Biochemist: Our target is the PanZ acetyltransferase (GNAT) domain-containing protein from Gammaproteobacteria. The site mixes greasy side chains with acidic loops, so how does a nanobody cover the first without leaving the second short of polar partners?

The target sequence is: MPVVAEIVSEPSAQDLIDLKKTYENQDDWLQKAVAGDDMVVAGRFNDRLVCAFVLRNEADHWVLEKLQVREITRRRGVARQTLNSALKTLGFERPISADLSNHPELTDLFTELGFEATNEKTYQWQP

The starting nanobody is: DVQLQASGGGSVQAGGSLRLSCVASQNIRRFYAMGWYRQVPGSQRERVALIGGGLTSYAGSVEGRFTISRDNAKNSIYLQMNNLKPEDSAVYYCRALSTGSYWGQGTQVTVSS

Structure prediction before any mutation:
Amino acid sequence: MPVVAEIVSEPSAQDLIDLKKTYENQDDWLQKAVAGDDMVVAGRFNDRLVCAFVLRNEADHWVLEKLQVREITRRRGVARQTLNSALKTLGFERPISADLSNHPELTDLFTELGFEATNEKTYQWQP
Amino acid sequence: DVQLQASGGGSVQAGGSLRLSCVASQNIRRFYAMGWYRQVPGSQRERVALIGGGLTSYAGSVEGRFTISRDNAKNSIYLQMNNLKPEDSAVYYCRALSTGSYWGQGTQVTVSS
């Protein structure tokens, strides 16, 4: 069951609906992406977006924020598949950091994906 | 490699209009954002307009006067600049963003009183 990651650049009307449902209508990330040069990455399954996260642009690295799986698909490995697809296929050339202090349940997942702890609850992936 | 070619600059009188074009060497759907920046000698480049994620964004000093647009079939973005002012004089650069960042060569815009 492949979820395939893609960079959100020209979302369709359905894609926007899927993203709004993923973030439960708390979707100010779109404004931040345009205003701050941030990237939105989403996972597509059966032509629907089922997971998304934001990469905040810090010049020499990315900061992963707002990882969210659509409620109906949670706990089915969707986050793992989305992140794995992104890291393997999108060609990142800078490190990606994540603060997992509010999501300690994700530390095993991020470690399996190749992130390493850098301090307290911060993890970093190297390209 | 991504190459960006900006054009359309020139000299105009205050109140005039110009349209800048930026053509990419690759399919622009690969970029999550593209935009225009400008630079006056002795200053850093400042963001003028961005398009991406289904949204547009403008610097406050140009909002209502400038319009960014994209044409995927031509691998291009444009900047329509209306009601130009002397303070809009600058070198204008296009930029494309993906996992990396790419800049075009600049095009000079000069607005005289």

Structural biologist: All the structures and binding outcomes here are computed, not measured. Numbering runs sequentially along each chain, with no antibody scheme. Each mutant carries a change in the nanobody and is compared with the current lead, initially the starting design.

Biochemist: In CDR2, Leu50 rests against target Val34. With tyrosine in place of Leu50, is the predicted hold tighter?

Structural biologist: Seemingly not; it loosens, and no reliable pose emerges. A broad, rigid ring may fit poorly here.

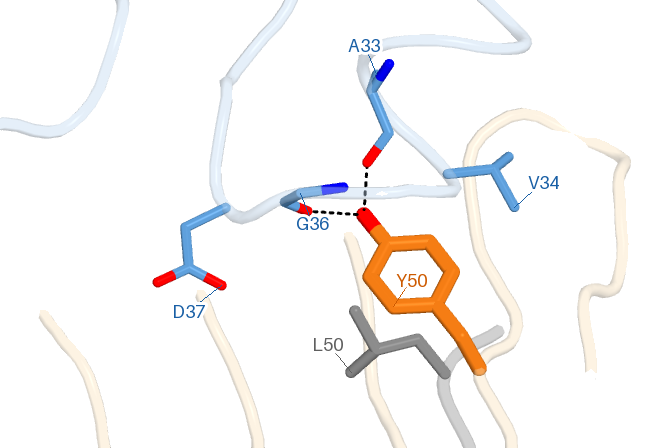
Tyrosine in place of Leu50 near target Ala33, Val34, Gly36 and Asp37, with the old side chain gray, the new one orange and the target blue. In every panel, a dashed line is a polar contact in that particular model; a bond that most other predictions lack is treated as absent in the text.

Biochemist: Arg95 in CDR3 forms a salt bridge with target Asp37. Would glutamine in place of Arg95 make a stronger or weaker binder?

Structural biologist: Weaker, by prediction, with an uncertain pose. A neutral amide cannot replace the charge pairing, which probably matters.

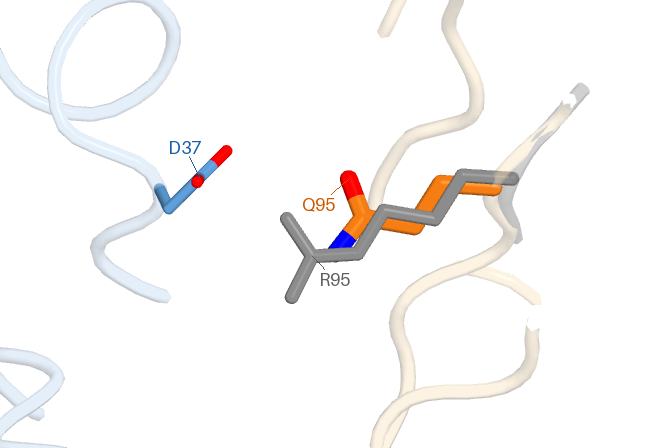
Glutamine in place of Arg95, beside target Asp37.

Biochemist: Leu55 in CDR2 lies against target Leu30 and Val34. Is the effect of valine in place of Leu55 positive, negative or null?

Structural biologist: Strongly negative for predicted affinity, and the complex has no dependable arrangement. Valine may be too short to cover that hydrophobic helix face.

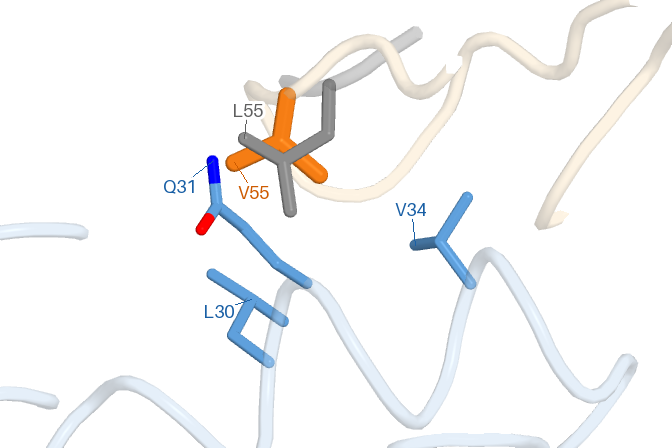
Valine in place of Leu55, near target Leu30, Gln31 and Val34.

Biochemist: Back to the leucine touching target Val34: does lysine in place of Leu50 tighten the modelled grip?

Structural biologist: Seemingly yes, and this becomes the current lead. Lysine still packs against target Val34, while hydrogen-bonding to its backbone and forming a salt bridge with target Asp37. Binder Tyr32 and Thr56 also gain contacts with target Ser9 and Gln31, respectively. A greasy stem with a charged tip plausibly suits this border between helix and acidic loop.

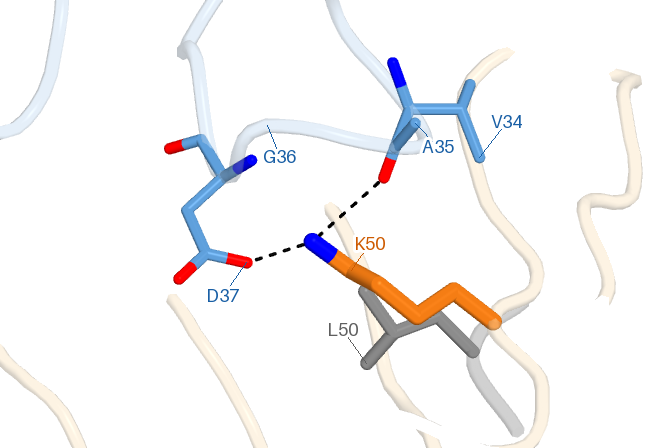
Lysine in place of Leu50, with target Val34, Ala35, Gly36 and Asp37.

Biochemist: Phe31 in CDR1 only grazes target Ser9. Stronger or weaker with isoleucine in place of Phe31?

Structural biologist: Much weaker, the prediction says, with no settled pose. So faint a contact doesn't explain that; perhaps the ring supports the binder's own loop.

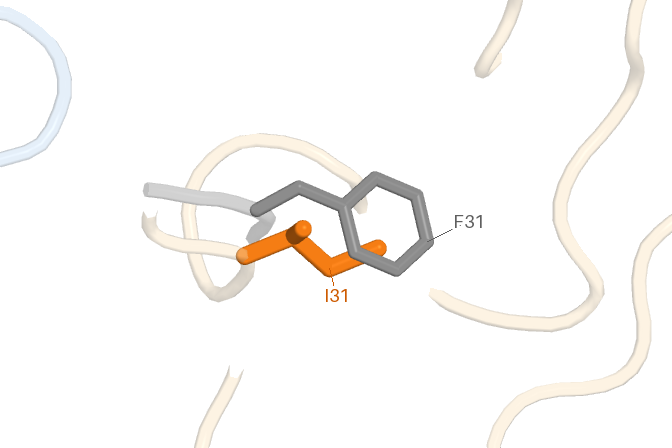
Isoleucine in place of Phe31, with no target residue near enough to draw.

Biochemist: In the current lead, Leu55 touches target Leu30, Gln31 and Val34. What does tryptophan in place of Leu55 do to affinity?

Structural biologist: The computed effect is sharply negative, and the docking is unreliable. Since both a smaller and a larger side chain lose, fit seems to count for more than greasy area.

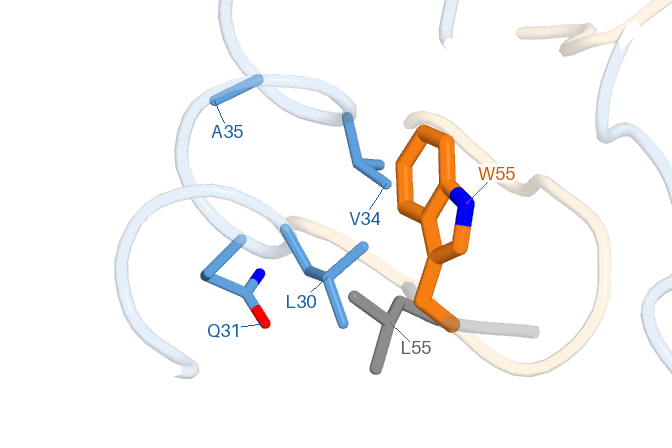
Tryptophan in place of Leu55, laid onto the earlier design's pose, near target Leu30, Gln31, Val34 and Ala35.

Biochemist: Tyr32 in CDR1 contacts target Ile7, Ser9, Asp37, Asp38 and Met39, and hydrogen-bonds to the Asp37 backbone. Does glutamine in place of Tyr32 hold on more tightly?

Structural biologist: Seemingly not; the predicted grip is far looser and the pose doubtful. Glutamine can hydrogen-bond, but probably cannot replace the ring's broad packing surface.

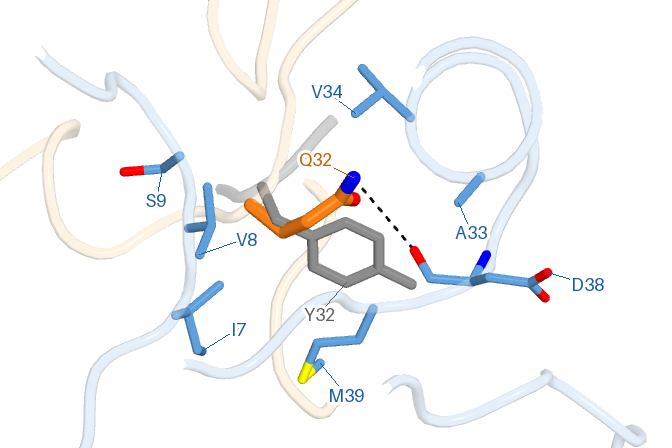
Glutamine in place of Tyr32, among target Ile7, Val8, Ser9, Ala33, Val34, Asp38 and Met39.

Biochemist: Ser57 in CDR2 sits against target Ala35. How would you call glycine in place of Ser57?

Structural biologist: A weaker binder, as modelled. Glycine makes no lasting contact. Binder Arg47 gains a salt bridge to target Asp37, and binder Thr99 reaches target Leu90. But binder Lys50 loses its salt bridge, Leu55 leaves target Leu30, and Thr56 loses its bond to target Gln31. Serine may steady this stretch of CDR2.

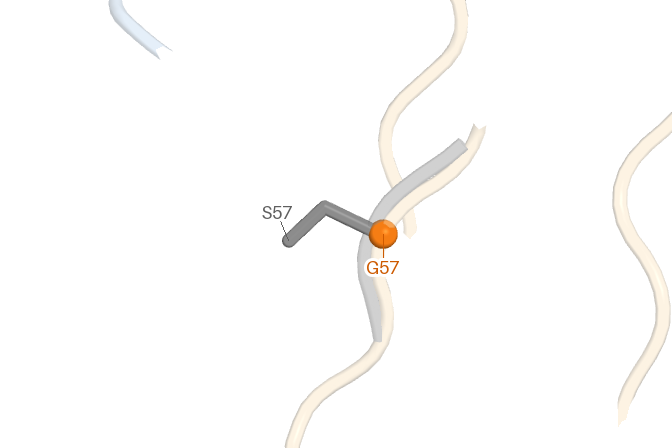
Glycine in place of Ser57, with the old binder laid onto the new pose and no target residue close enough to draw.

Biochemist: Leu97 in CDR3 leans on target Asp37. Positive, negative or null for isoleucine in place of Leu97?

Structural biologist: Heavily negative in the prediction, without a trustworthy pose. These are isomers, so shape is the likely cause: branching next to the backbone may disturb the loop.

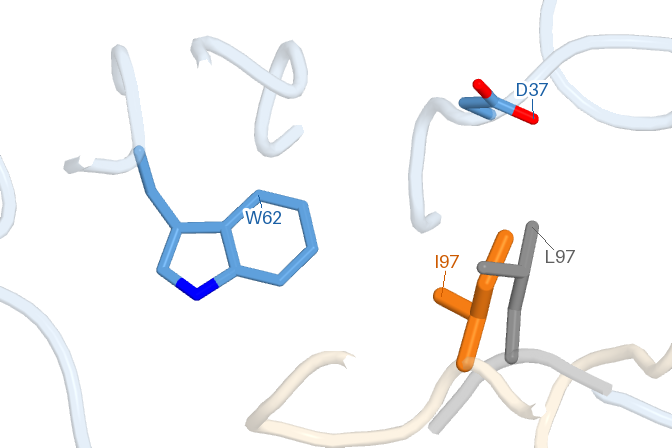
Isoleucine in place of Leu97, near target Asp37 and Trp62.

Biochemist: Lys50 packs on target Val34, bonds to its backbone and pairs with target Asp37. Is the hold tighter with asparagine in place of Lys50?

Structural biologist: Apparently not; the computed hold slackens greatly, and no clear pose forms. Asparagine lacks lysine's reach and charge, and the greasy surface that even leucine offers, so polarity alone seems insufficient.

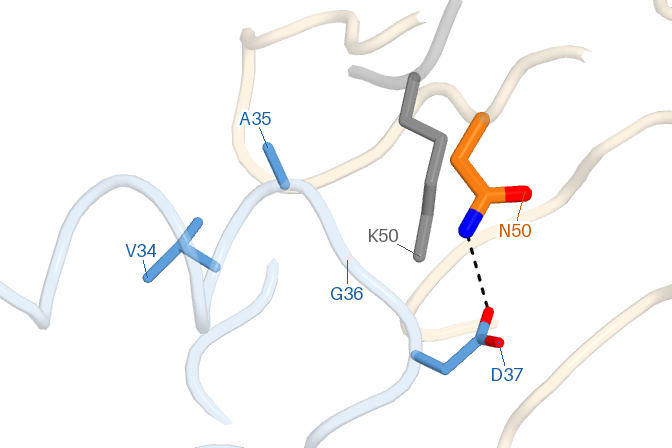
Asparagine in place of Lys50, with target Val34, Ala35, Gly36 and Asp37.

Biochemist: Ser98 in CDR3 just brushes target Met39 and Trp62. Would glycine in place of Ser98 bind more strongly or more weakly?

Structural biologist: More weakly, by prediction. Those faint contacts persist, but binder Tyr32 loses target Ser9 and binder Thr56 loses its bond to target Gln31. Added loop flexibility could be responsible.

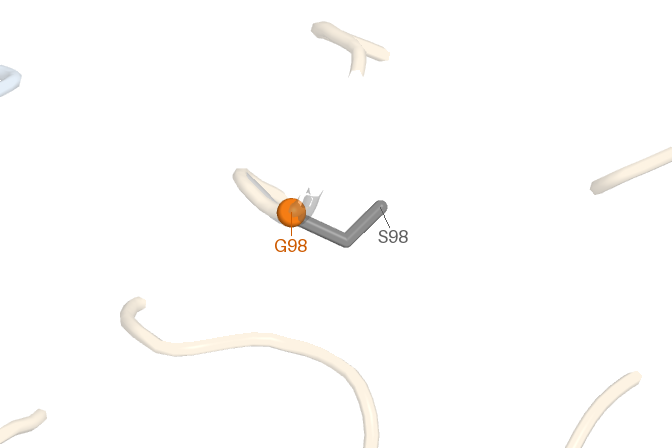
Glycine in place of Ser98, with no target residue within drawing range.

Biochemist: At that same lightly touching serine, what is the effect of lysine in place of Ser98?

Structural biologist: Very negative for modelled affinity, with the binder's placement uncertain. The contacts offer little explanation, though serine may suit the loop better than either no side chain or a long, charged one.

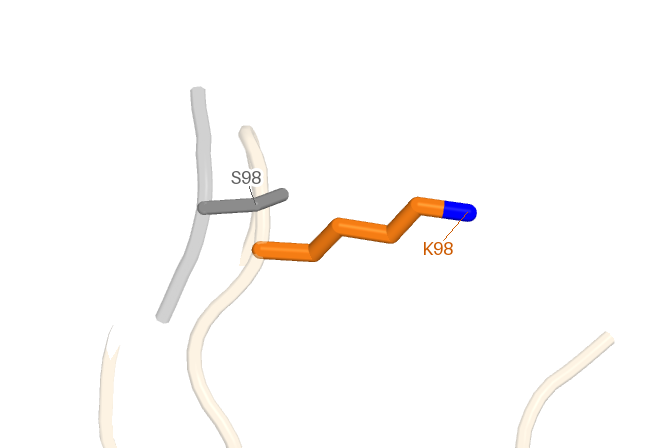
Lysine in place of Ser98, with no target residue near enough to show.

Biochemist: Tyr32 spans target Ile7, Ser9 and Asp37 through Met39. Does leucine in place of Tyr32 grip better?

Structural biologist: Seemingly not; predicted binding falls steeply, and no convincing pose appears. Leucine is greasy but has neither flat ring nor hydroxyl, and this position may need both packing and polarity.

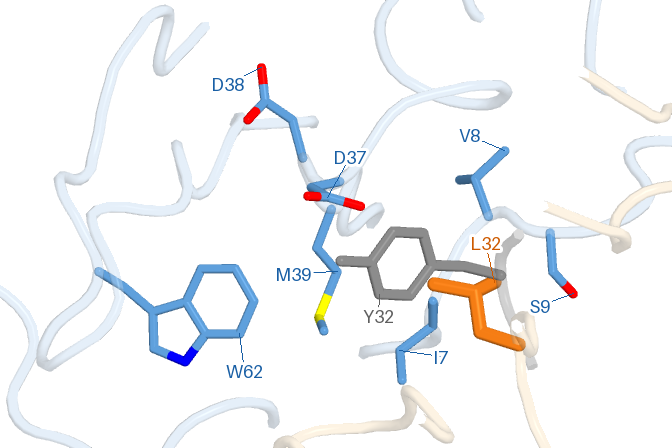
Leucine in place of Tyr32, among target Ile7, Val8, Ser9, Asp37, Asp38, Met39 and Trp62.

Biochemist: Return to the arginine paired with target Asp37. Stronger or weaker with histidine in place of Arg95?

Structural biologist: Far weaker, as computed. Histidine only skims target Asp37 and Asn57. Binder Tyr32 shifts from target Asp37 toward Val8 and Asp38, binder Leu97 picks up target Asn57, and binder Lys50 loses its bond to target Val34. Like glutamine, histidine is shorter and largely neutral, suggesting that the salt bridge anchors its surroundings.

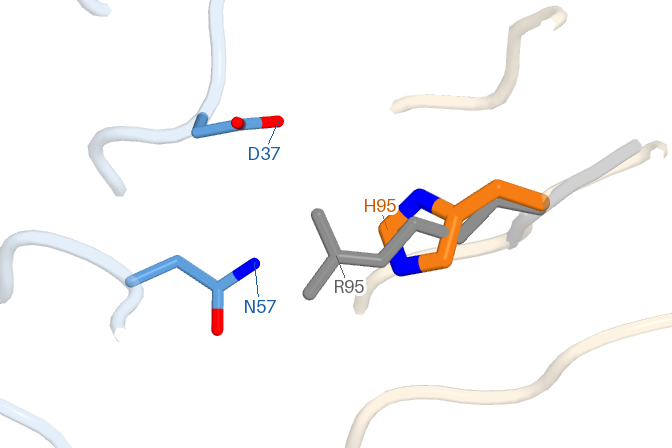
Histidine in place of Arg95, with the old binder laid onto the new pose, near target Asp37 and Asn57.

Biochemist: Gly53 in CDR2 makes a backbone-to-backbone hydrogen bond with target Ser9. Which way does leucine in place of Gly53 move affinity?

Structural biologist: The predicted effect is strongly positive, making this the current lead. The bond survives, and leucine nestles among target Val8, Leu30, Ala33, Val34 and Val40. It appears to fill a hydrophobic hollow between the target's helix and strand that glycine leaves empty.

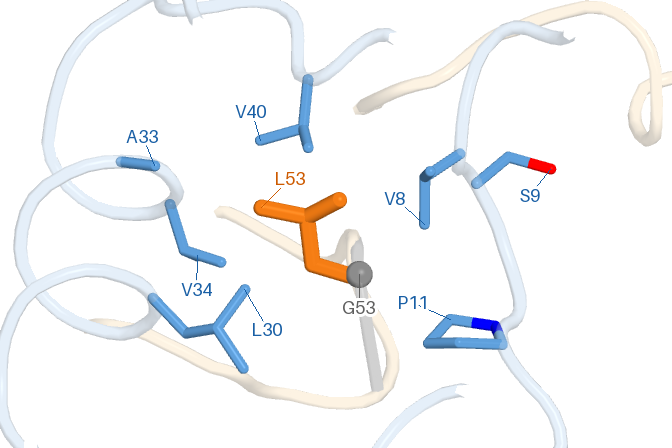
Leucine in place of Gly53, among target Val8, Ser9, Pro11, Leu30, Ala33, Val34 and Val40.

Biochemist: With that leucine in the hollow, does asparagine in place of Leu53 hold on more tightly?

Structural biologist: Seemingly not; the modelled grip loosens greatly. The bond to target Ser9 stays, and binder Arg47 gains one to the target Ala35 backbone, but asparagine packs only against target Val34. The side chains are similar in size, so hydrophobic character probably makes the difference.

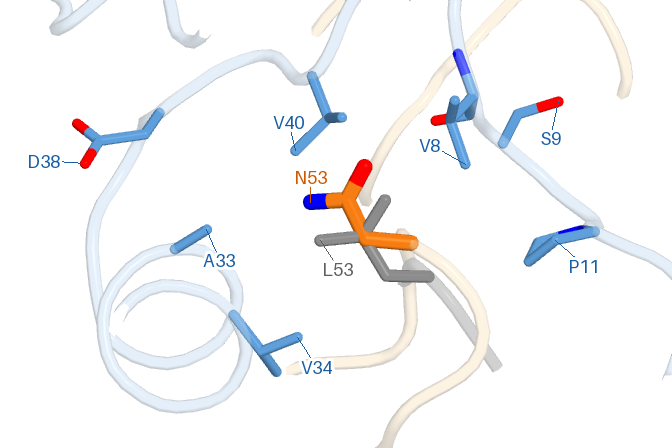
Asparagine in place of Leu53, with target Val8, Ser9, Pro11, Ala33, Val34, Asp38 and Val40.

Biochemist: Leu55 still covers target Leu30, Gln31 and Val34. Would isoleucine in place of Leu55 be stronger or weaker?

Structural biologist: Weaker, in the prediction. Isoleucine touches the same residues, though binder Ser57 loses target Ala35. Taken with valine and tryptophan, this suggests a preference for leucine's particular length and branching.

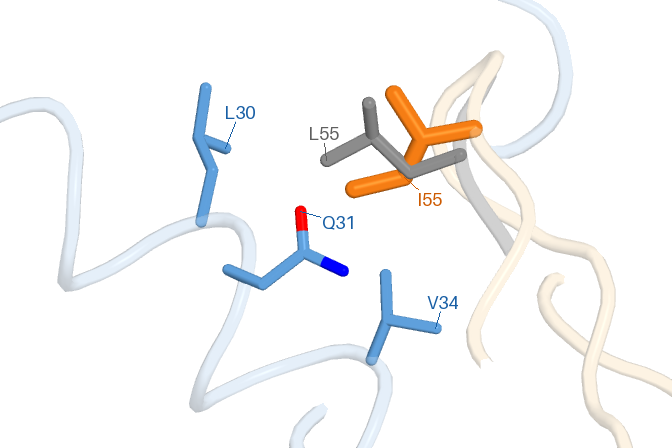
Isoleucine in place of Leu55, against target Leu30, Gln31 and Val34.

Biochemist: Gly52 in CDR2 has only glancing contact with target Ser9 and Val34. Is histidine in place of Gly52 positive, negative or null?

Structural biologist: Positive for predicted affinity, so it becomes the current lead. Histidine hydrogen-bonds to the backbone of target Ala33, Gly36 and Asp38, and packs against Ala33, Val34 and Asp37. Binder Tyr32 gains a bond to target Asn57, and the backbone bond with target Ser9 passes from binder Leu53 to Gly54. Binder Lys50 gives up its salt bridge, and Leu53 loses target Val34. Satisfying backbone groups at the helix end plausibly outweighs those losses.

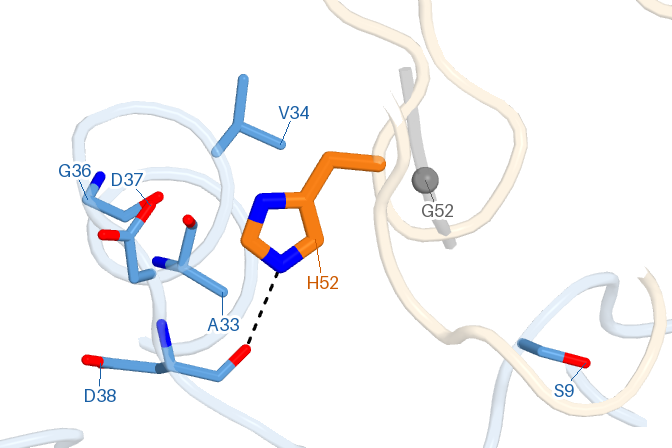
Histidine in place of Gly52, with target Ser9, Ala33, Val34, Gly36, Asp37 and Asp38.

Biochemist: Tyr32 keeps its packing and now bonds to both target Asn57 and the Asp37 backbone. Does isoleucine in place of Tyr32 tighten the hold?

Structural biologist: Seemingly not; the predicted hold is much looser. Isoleucine touches just target Ile7 and Met39, with neither hydrogen bond. Binder Lys50 regains packing on target Val34 and its salt bridge but loses a bond to target Gly36, while binder His52 loses target Ala33. As with glutamine and leucine, tyrosine's combination of ring and hydroxyl seems hard to replace.

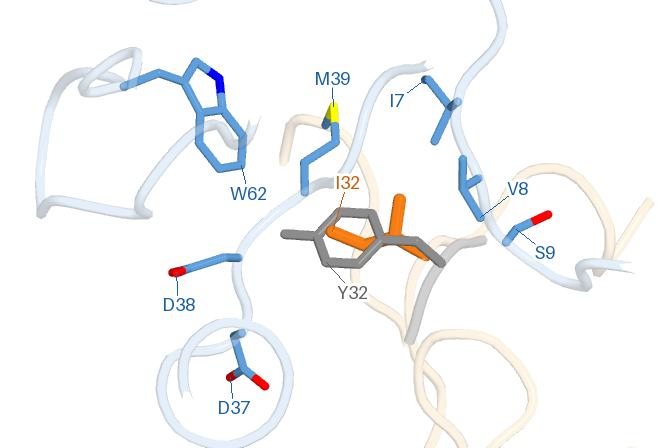
Isoleucine in place of Tyr32, among target Ile7, Val8, Ser9, Asp37, Asp38, Met39 and Trp62.

Biochemist: Which design comes out best overall?

Structural biologist: The one with lysine in place of Leu50, histidine in place of Gly52 and leucine in place of Gly53, all in CDR2. Its predicted binding is far better than the starting design's, and its modelled interface is confident.

Its sequence is: DVQLQASGGGSVQAGGSLRLSCVASQNIRRFYAMGWYRQVPGSQRERVAKIHLGLTSYAGSVEGRFTISRDNAKNSIYLQMNNLKPEDSAVYYCRALSTGSYWGQGTQVTVSS

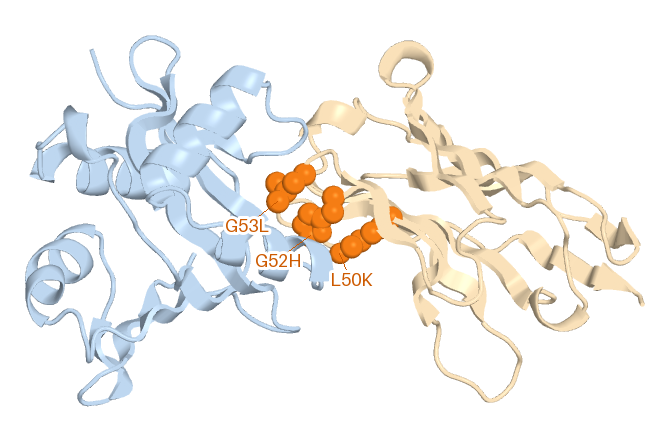
The whole final complex, with the target pale blue, the binder pale orange and the side chains that differ from the start as orange spheres.

Biochemist: So what does this target want from a binder?

Structural biologist: The predictions favor leucine at binder position 53, in the hollow by target Val8, Leu30 and Val40, and leucine at 55, against target Leu30. Where the target's helix runs into its acidic loop, they favor side chains that reach backbone groups: Lys50 and His52. Binder Tyr32 supplies broad packing and hydrogen bonds, while Arg95 pairs with target Asp37 and Leu97 rests against it. Binder Arg29, Arg47, Arg70, Asn72 and Thr99 add contacts, but their importance is untested.

The predictions argue against a polar amide in the hollow, tyrosine or asparagine at 50, losing the charge at 95, or replacing the rings at 31 and 32. They also discourage glycine at 57 or 98, lysine at 98, and treating hydrophobic residues as interchangeable: at 55 and 97, even isoleucine is a poorer match than leucine.